Designing an antibody Fv against a site-specific integrase

A leucine on one of the target's helices offers a greasy side chain amid aromatic and positively charged neighbors. The target is a site-specific integrase from Gammaproteobacteria, possibly just one domain of it, and the binder is an antibody Fv. Nothing here is measured in the laboratory: all structures and binding effects are computed.

Target sequence: MASMFLNFVREFMTTRRYARRTIDTYEHWIRFYILYHGKKHPSQMAEPEVEAFLSYLSNQRNVAVKTQATALNALALFIPAYYSAPVILGNALS

Starting design: VH: QVQLKQSGPGLVQPGGSLSITCTVSGFLLEDSAIHWVRQSPGKGLEWLGVIYINEKTSYNTPFTSRLSINKDNSKSQVFFKMNSLQSNDTAIYYCARESHSDDFTMHYWGQGTLVTVSA VL: DIQMTQSPVILSVSPGERVSFSCRASQSIGDDLHWYQQRTNGSPRLLIKYVSTLVSGIPSRFSGSGSGTDFTLSINSVESEDIADYYCQQDLSTPYTFGAGTKLELK

This is the structural model for those sequences.
């Protein structure tokens, strides 16, 4: 399940001529997010799952704000929460 | 270096309980999922379950009523407990790490714990 | 549950020979197929992930192919250190399942 979704992500970004480095970075964050949620299929995850993951990055991993923004940008491209990205980013980066 | 070190072998009476501690080093437990797999002559390699980063668990169906996996991130330890053991539960029990950098695979394994259920 | 069937049970070969291990899934598993090596008294060692991707540190004489239900692990020139049991494993869906294994031995 997760490998098929990640292949779709890679194909989608390749078709739109994203740089290889950007594709690799986005794939990394999407993998991390999927694993964080017990490999729940991305189609079953939305804003609450994104918020929980970003909160984990902020509170338990203490990752930099720029890094958290990169993670949100990756998830926003493929997760329904991207329509609410500014709100979710603000909440997770508190 | 990544290591998973398991508590030593166990001898369990029929109907008894099994507890194994998997102690990890070289990575943050809070960034990994930990799987449990056993190996027996009767069933070969058999996946038992997993504890994820968010501490949710998933168990193989035959074990759902008698298996419990927990962890303590501050001690870098995962705790495997199984109840109501019978002779066909005699096996080598392994813990294995999955992380986002391992492409969702069980890449690093513990040394195994031989568990014998006396007849 | 997805059953994984490996054949043959035993492969006996001479050093330097090419050898192939077969694995079949009871239903399509796409590319969610991984290969493990297990030496006597050792833990399983991941060799190949997602059909054909060699894990870091695995010798290039190992390769994998296939898709869907039919998969092959190959060693293009067997060495004595390759004496082990070999297992395929699917992780398309839980429970994850393994084949019964193929034993590689030298003549």
């Amino acid at each position: 399940m997760a490998s098929m979704f990640l292949n779709f992500v890679r194909e989608f970004m390749t078709t739109r001529r994203y740089a290889r480095r950007t594709i690799d970075t986005y794939e990394h964050w999407i993998r991390f997010y999927i694993l964080y949620h017990g490999k729940k299929h991305p189609s079953q995850m939305a804003e609450p799952e994104v918020e929980a993951f970003l909160s984990y990055l902020s509170n338990q991993r203490n990752v930099a704000v720029k890094t958290q923004a990169t993670a949100l940008n990756a998830l926003a491209l493929f997760i329904p929460a991207y329509y609410s990205a500014p709100v979710i980013l603000g909440n997770a980066l508190s | 270096q990544v290591q998973l070190k398991q508590s030593g072998p166990g001898l369990v009476q029929p109907g008894g309980s099994l507890s194994i501690t998997c102690t990890v080093s070289g990575f943050l437990l809070e960034d990994s999922a930990i799987h449990w797999v056993r190996q027996s002559p009767g069933k070969g390699l058999e996946w038992l379950g997993v504890i994820y980063i968010n501490e949710k668990t998933s168990y193989n169906t035959p074990f759902t009523s008698r298996l419990s996996i927990n962890k303590d991130n501050s001690k870098s330890q995962v705790f495997f407990k199984m109840n109501s053991l019978q002779s066909n539960d005699t096996a080598i029990y392994y813990c294995a790490r999955e992380s986002h950098s391992d492409d969702f695979t069980m890449h690093y394994w513990g040394q195994g714990t031989l568990v014998t259920v006396s007849a | 549950d997805i059953q994984m069937t490996q054949s043959p049970v035993i492969l006996s070969v001479s050093p330097g020979e090419r050898v192939s291990f077969s694995c079949r899934a009871s239903q399509s598993i796409g590319d969610d197929l991984h290969w493990y090596q297990q030496r006597t008294n050792g833990s399983p060692r991941l060799l190949i992930k997602y059909v054909s991707t060699l894990v870091s540190g695995i010798p290039s004489r190992f390769s994998g192919s296939g898709s869907g239900t039919d998969f092959t692990l190959s060693i293009n020139s067997v060495e004595s250190e390759d004496i082990a049991d070999y297992y395929c494993q699917q992780d398309l869906s839980t429970p994850y399942t393994f084949g019964a294994g193929t034993k590689l031995e030298l003549k």

HC and LC mark the binder's heavy and light chains, each numbered sequentially rather than by an antibody convention. Residues without either label belong to the target. At the start, HC Ile53 packs against Phe32, Leu35, Tyr36 and Tyr56, while HC Phe104 lies against Ala2, Leu6, Arg31, Ile34, Leu35 and Lys39. Each step modifies the running best, initially the starting design, and is compared with it.

Step 1. Problem: What follows from HC D31V, A33I and I53N? Solution: The variant is a poorer predicted binder and is dropped. It has no reliable pose, so explanations are tentative. In CDR-H1, valine cannot reproduce HC Asp31's salt bridge to Arg61 or hydrogen bond to Tyr56, and isoleucine adds bulk near Leu35. In CDR-H2, polar asparagine probably suits HC Ile53's hydrophobic patch badly.

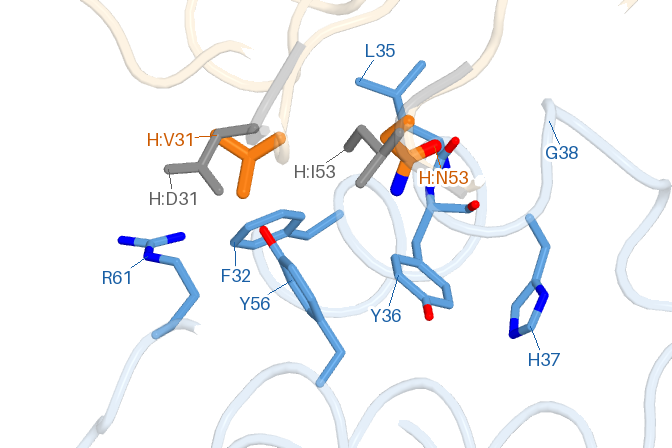
HC I53N and D31V, overlaid on the earlier pose near Phe32, Leu35, Tyr56 and Arg61, with old side chains gray, new ones orange and target residues blue. In every panel, a dashed line is a polar contact in that particular model; the description keeps to bonds found in a majority of the models.

Step 2. Problem: How do HC Y52D and F104N fare? Solution: The pair is computed to be unfavorable and is discarded. No dependable pose emerges. HC Tyr52 in CDR-H2 packs on Gly38 and Lys39 and hydrogen-bonds to the Gly38 backbone, while HC Phe104 in CDR-H3 covers Leu6, Ile34 and Leu35. Small polar substitutes presumably cannot supply the packing of these rings.

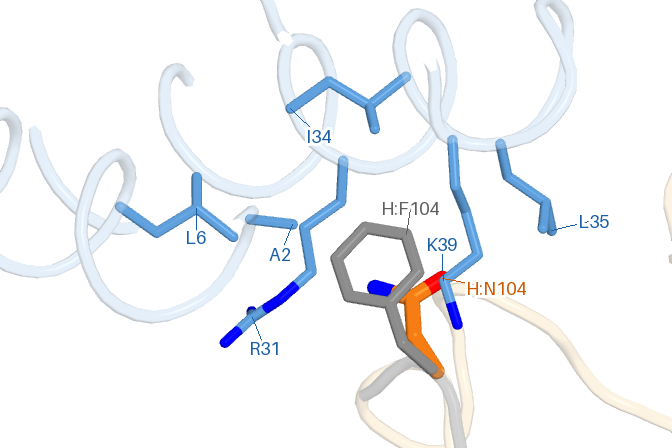
HC F104N, overlaid on the earlier pose beside Leu6, Ile34 and Leu35.

Step 3. Problem: What do HC Y52W, HC S99T and LC L92D do? Solution: They bring a large predicted gain, and all enter the running best. HC Trp52 gives up the Gly38 hydrogen bond, but its broader ring reaches Leu35 as well as Gly38 and Lys39. HC Thr99 only grazes Leu35, and LC Asp92 only grazes Met1, like their predecessors. Elsewhere, LC Asp91 gains a salt bridge to Lys39, and LC Asp32 loses its hydrogen bond to Ser3. Tryptophan's extra coverage is a plausible cause, though not isolated.

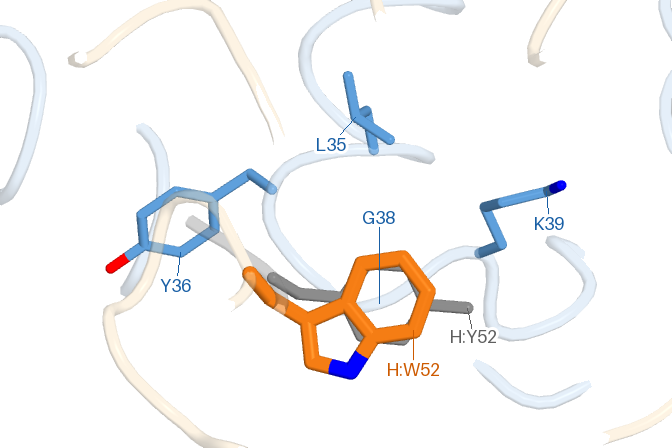
HC Y52W beside Leu35, Gly38 and Lys39.

Step 4. Problem: What happens with HC D31E, HC I53N and LC Y96W? Solution: The design is far inferior by the score and is rejected. Its pose is uncertain. Glutamate preserves the charge that pairs with Arg61, but asparagine again replaces a hydrophobic contact, and tryptophan lacks the hydroxyl of LC Tyr96, a CDR-L3 hydrogen-bond partner of Lys39. Either of those last two could be responsible.

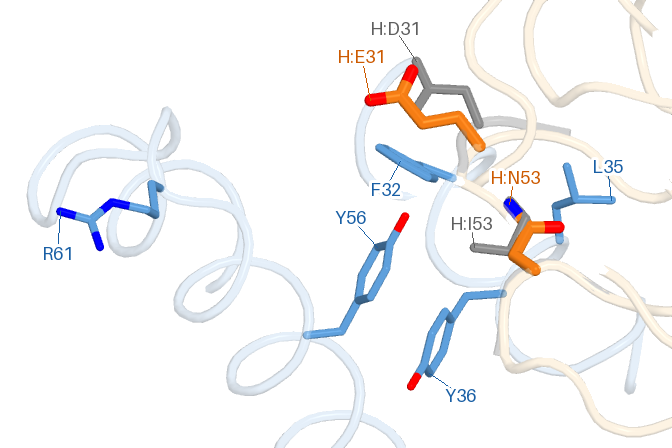
HC I53N and D31E near Phe32, Leu35, Tyr56 and Arg61.

Step 5. Problem: How does HC D31E perform alongside HC H100F? Solution: This combination is predicted to be advantageous and becomes the running best. The longer HC Glu31 keeps the Arg61 salt bridge and packs on Arg61 and Phe32. In CDR-H3, HC Phe100 retains histidine's contacts with His28, Arg31 and Phe32, reaches Leu35, and adds a backbone hydrogen bond to Arg31. A less polar ring seems to suit this surface, though both replacements may contribute.

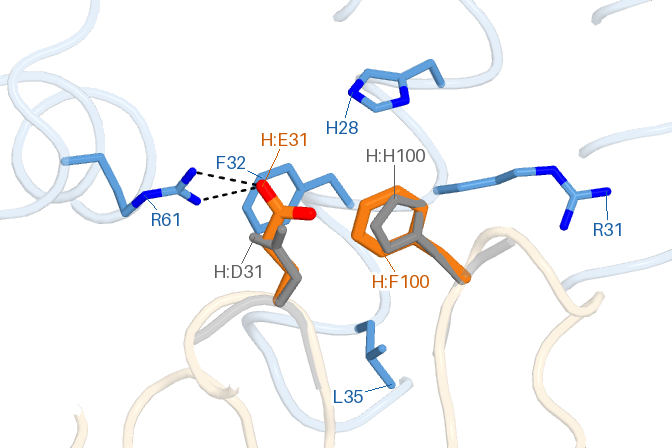
HC H100F and D31E with His28, Arg31, Phe32, Leu35 and Arg61.

Step 6. Problem: What comes of HC E31D, LC G30Y and LC V55E? Solution: The result is superior by the score, and all three are carried forward. HC Asp31 sheds glutamate's packing but still pairs with Arg61. In CDR-L1, where glycine made no lasting contact, LC Tyr30 packs on Met1 and Met4, whose flexible, nonpolar side chains suit a ring. LC position 55 makes no steady contact before or after. LC Asp32 and LC Tyr50 engage Ser3, and HC Phe104 packs on Ala2, while backbone hydrogen bonds from HC Glu30 to Tyr56 and HC Asn54 to Tyr36 disappear. A closer hold on the target's N-terminus may explain the gain.

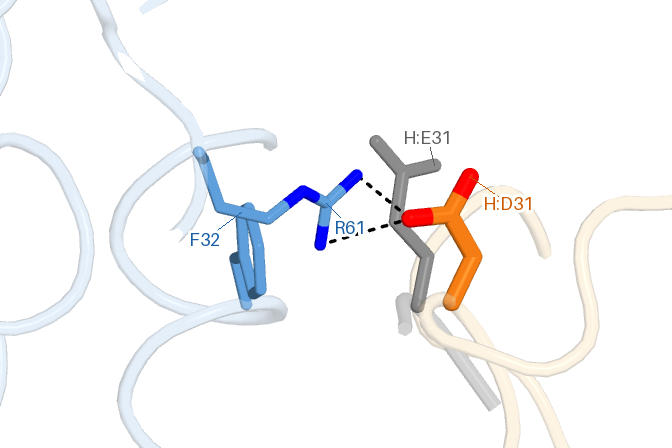
HC E31D beside Phe32 and Arg61.

Step 7. Problem: What is the effect of HC F100L, HC D102E and LC D92G? Solution: A predicted loss leaves the running best unchanged. HC Leu100 keeps Phe32 but loses His28, Arg31 and Leu35, suggesting that greasiness cannot substitute for a broad ring. Either acid at HC position 102 merely brushes Arg31. Glycine removes the hydrogen bond that LC Asp92 by now makes to the Met1 backbone, another possible cost.

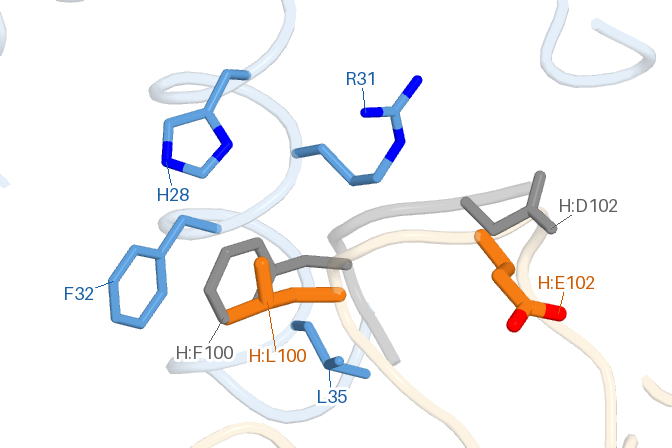
HC F100L and D102E near His28, Arg31, Phe32 and Leu35.

Step 8. Problem: Where do HC W52D, LC D32W and LC Y96Q lead? Solution: They are predicted to be severely damaging and are not kept. The variant cannot be placed with confidence. Aspartate removes the ring covering Leu35, Gly38 and Lys39. Bulky tryptophan displaces LC Asp32, which hydrogen-bonds to Ser3 and the Met1 backbone, and glutamine may not reach Lys39 as LC Tyr96 does.

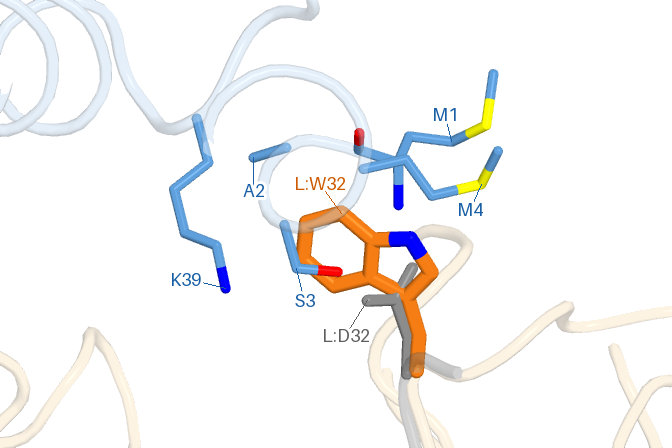
LC D32W, overlaid on the earlier pose near Met1, Ser3 and Met4.

Step 9. Problem: How does CDR-H3 respond to HC E98Q, F100D and D102G? Solution: The variant is a much poorer predicted binder and is set aside. Neutral HC Gln98 still touches Leu35 but loses glutamate's salt bridge and packing with Lys39. HC Asp100 touches Phe32 and makes a backbone hydrogen bond to Arg31, yet forms no salt bridge and loses the ring's wider packing. HC position 102 stays marginal. New hydrogen bonds to Tyr56 from HC Glu30 and HC Asp31 apparently cannot compensate.

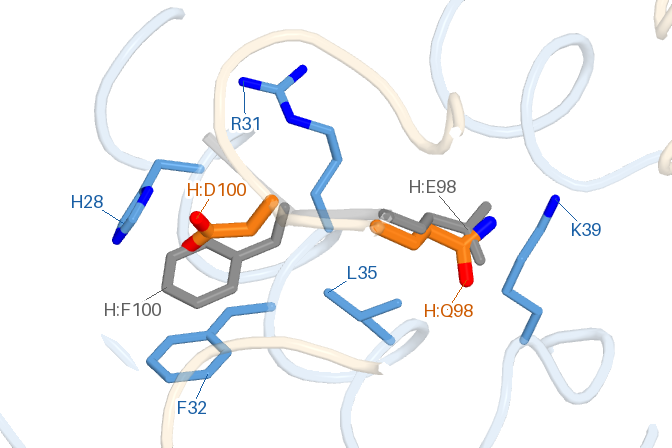
HC F100D and E98Q with Arg31, Phe32, Leu35 and Lys39.

Step 10. Problem: What results from HC W52K and F100I? Solution: The predicted loss is large, so neither is retained. HC Lys52 touches only Gly38 and brings a positive charge near Lys39. HC Ile100 holds Arg31 and Phe32 but misses His28. Both lose Leu35, which probably matters more than HC Phe104's added contact with Leu6.

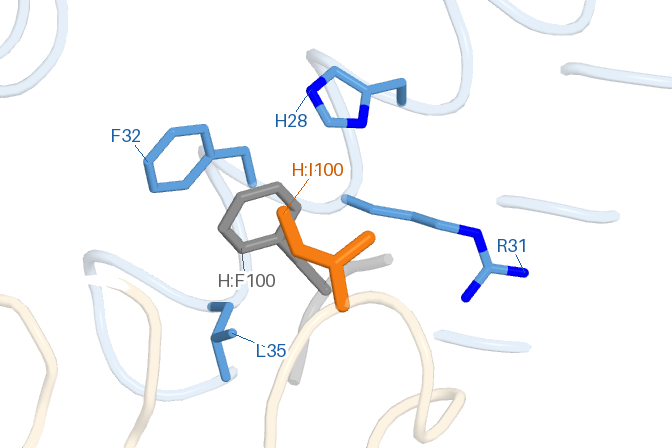
HC F100I near His28, Arg31, Phe32 and Leu35.

Step 11. Problem: What about HC A33S with W52Y? Solution: These are computed to be strongly unfavorable, and the running best stands. HC Ala33 packs on Leu35, whereas the more polar serine hardly meets it. HC Tyr52 touches only Gly38, losing Leu35 and Lys39. LC Tyr30 also loses Met4, and LC Asp32 loses Ser3. Even conservative replacements around Leu35 appear costly, at least together.

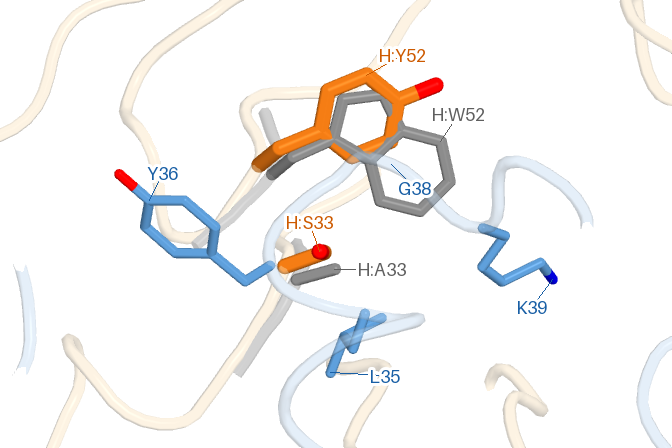
HC W52Y and A33S beside Leu35, Gly38 and Lys39.

Step 12. Problem: How do HC E30M, W52Y and F100Y compare? Solution: By the score, this design is far inferior, and it is dropped. HC Met30 trades glutamate's Arg61 salt bridge for packing on Tyr56 and Gln60 and a backbone hydrogen bond to Tyr56, while still touching Arg61. HC Tyr100 preserves phenylalanine's packing, but HC Tyr52 again reaches only Gly38. Light-chain contacts with Met1 and Ser3 thin out. The lost tryptophan and salt bridge are the likelier causes.

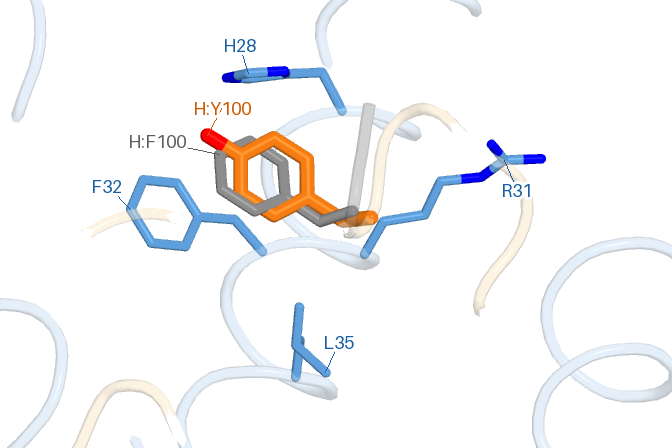
HC F100Y with His28, Arg31, Phe32 and Leu35.

Step 13. Problem: What do HC I53L and LC Y30A change? Solution: They are predicted to be tolerated, scoring about level with the running best, which stays. HC Leu53 loses Tyr56 but retains Phe32, Leu35 and Tyr36, consistent with its similar size and chemistry. LC Ala30 keeps Met4 and loses Met1. The full tyrosine ring therefore seems dispensable here, which cautions against crediting it alone for step 6.

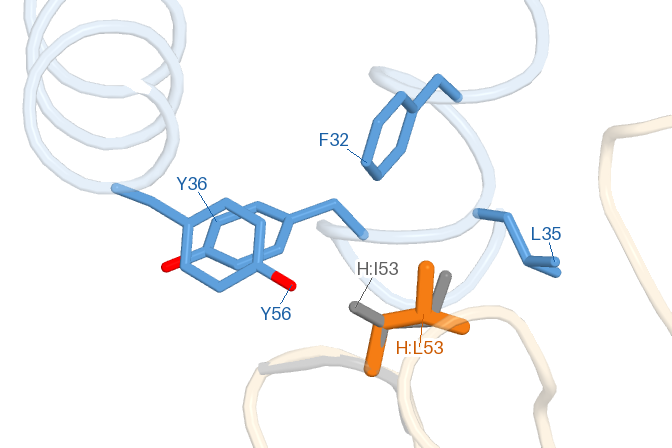
HC I53L beside Phe32, Leu35, Tyr36 and Tyr56.

Step 14. Problem: What is the outcome of HC D31H, A33G and I53E? Solution: A heavy predicted loss rules them out. No trustworthy pose is found. Histidine removes a negative charge facing Arg61, glycine removes the methyl against Leu35, and glutamate puts a charge into the hydrophobic patch. Each could plausibly hurt.

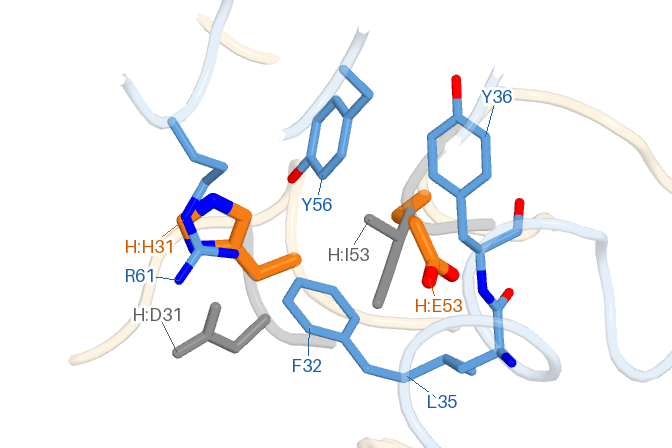
HC I53E and D31H near Phe32, Leu35, Tyr56 and Arg61.

Step 15. Problem: How do HC I53F, LC Y50S and LC D92I fare? Solution: They make a far poorer predicted binder and are not adopted. HC Phe53 loses Tyr56 and touches the same residues as the tolerated leucine, so its contacts alone do not explain the drop. In CDR-L2, serine forfeits LC Tyr50's packing on Ser3, and LC Ile92 exchanges the Met1 backbone hydrogen bond for packing. These light-chain losses, or the bulk of HC Phe53, may be responsible.

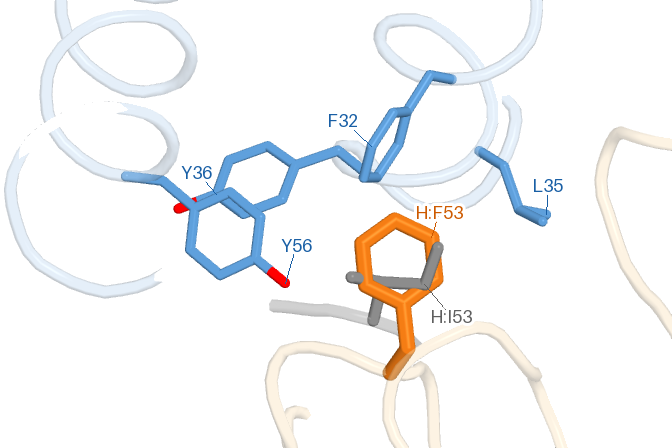
HC I53F beside Phe32, Leu35, Tyr36 and Tyr56.

The overall best comes from step 6 and carries HC Y52W, S99T and H100F with LC G30Y, V55E and L92D. It is a far better predicted binder than the start, with a confidently modelled interface.

Final design: VH: QVQLKQSGPGLVQPGGSLSITCTVSGFLLEDSAIHWVRQSPGKGLEWLGVIWINEKTSYNTPFTSRLSINKDNSKSQVFFKMNSLQSNDTAIYYCARETFSDDFTMHYWGQGTLVTVSA VL: DIQMTQSPVILSVSPGERVSFSCRASQSIYDDLHWYQQRTNGSPRLLIKYVSTLESGIPSRFSGSGSGTDFTLSINSVESEDIADYYCQQDDSTPYTFGAGTKLELK

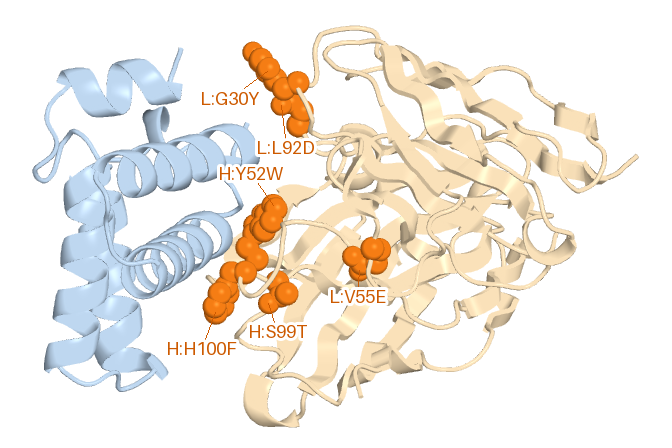
The final complex, with the target pale blue, the binder pale orange and side chains that differ from the start as orange spheres.

The predictions favor surrounding Leu35 and its neighbors with nonpolar side chains: tryptophan at HC 52, isoleucine or leucine at HC 53, phenylalanine at HC 100 and HC 104, and alanine at HC 33. Around this core, they favor acids at HC 30 and HC 31 for Arg61, and acids at HC 98 and LC 91, plus LC Tyr96, for Lys39. The target's N-terminus is served by LC Asp32, LC Asp92 and LC Tyr50, while LC 30 appears more forgiving. Because replacements always come in groups, individual preferences remain inferences. The patterns to avoid are shrinking the core rings, putting polar or charged side chains at HC 53, and removing the salt bridges and hydrogen bonds around the rim.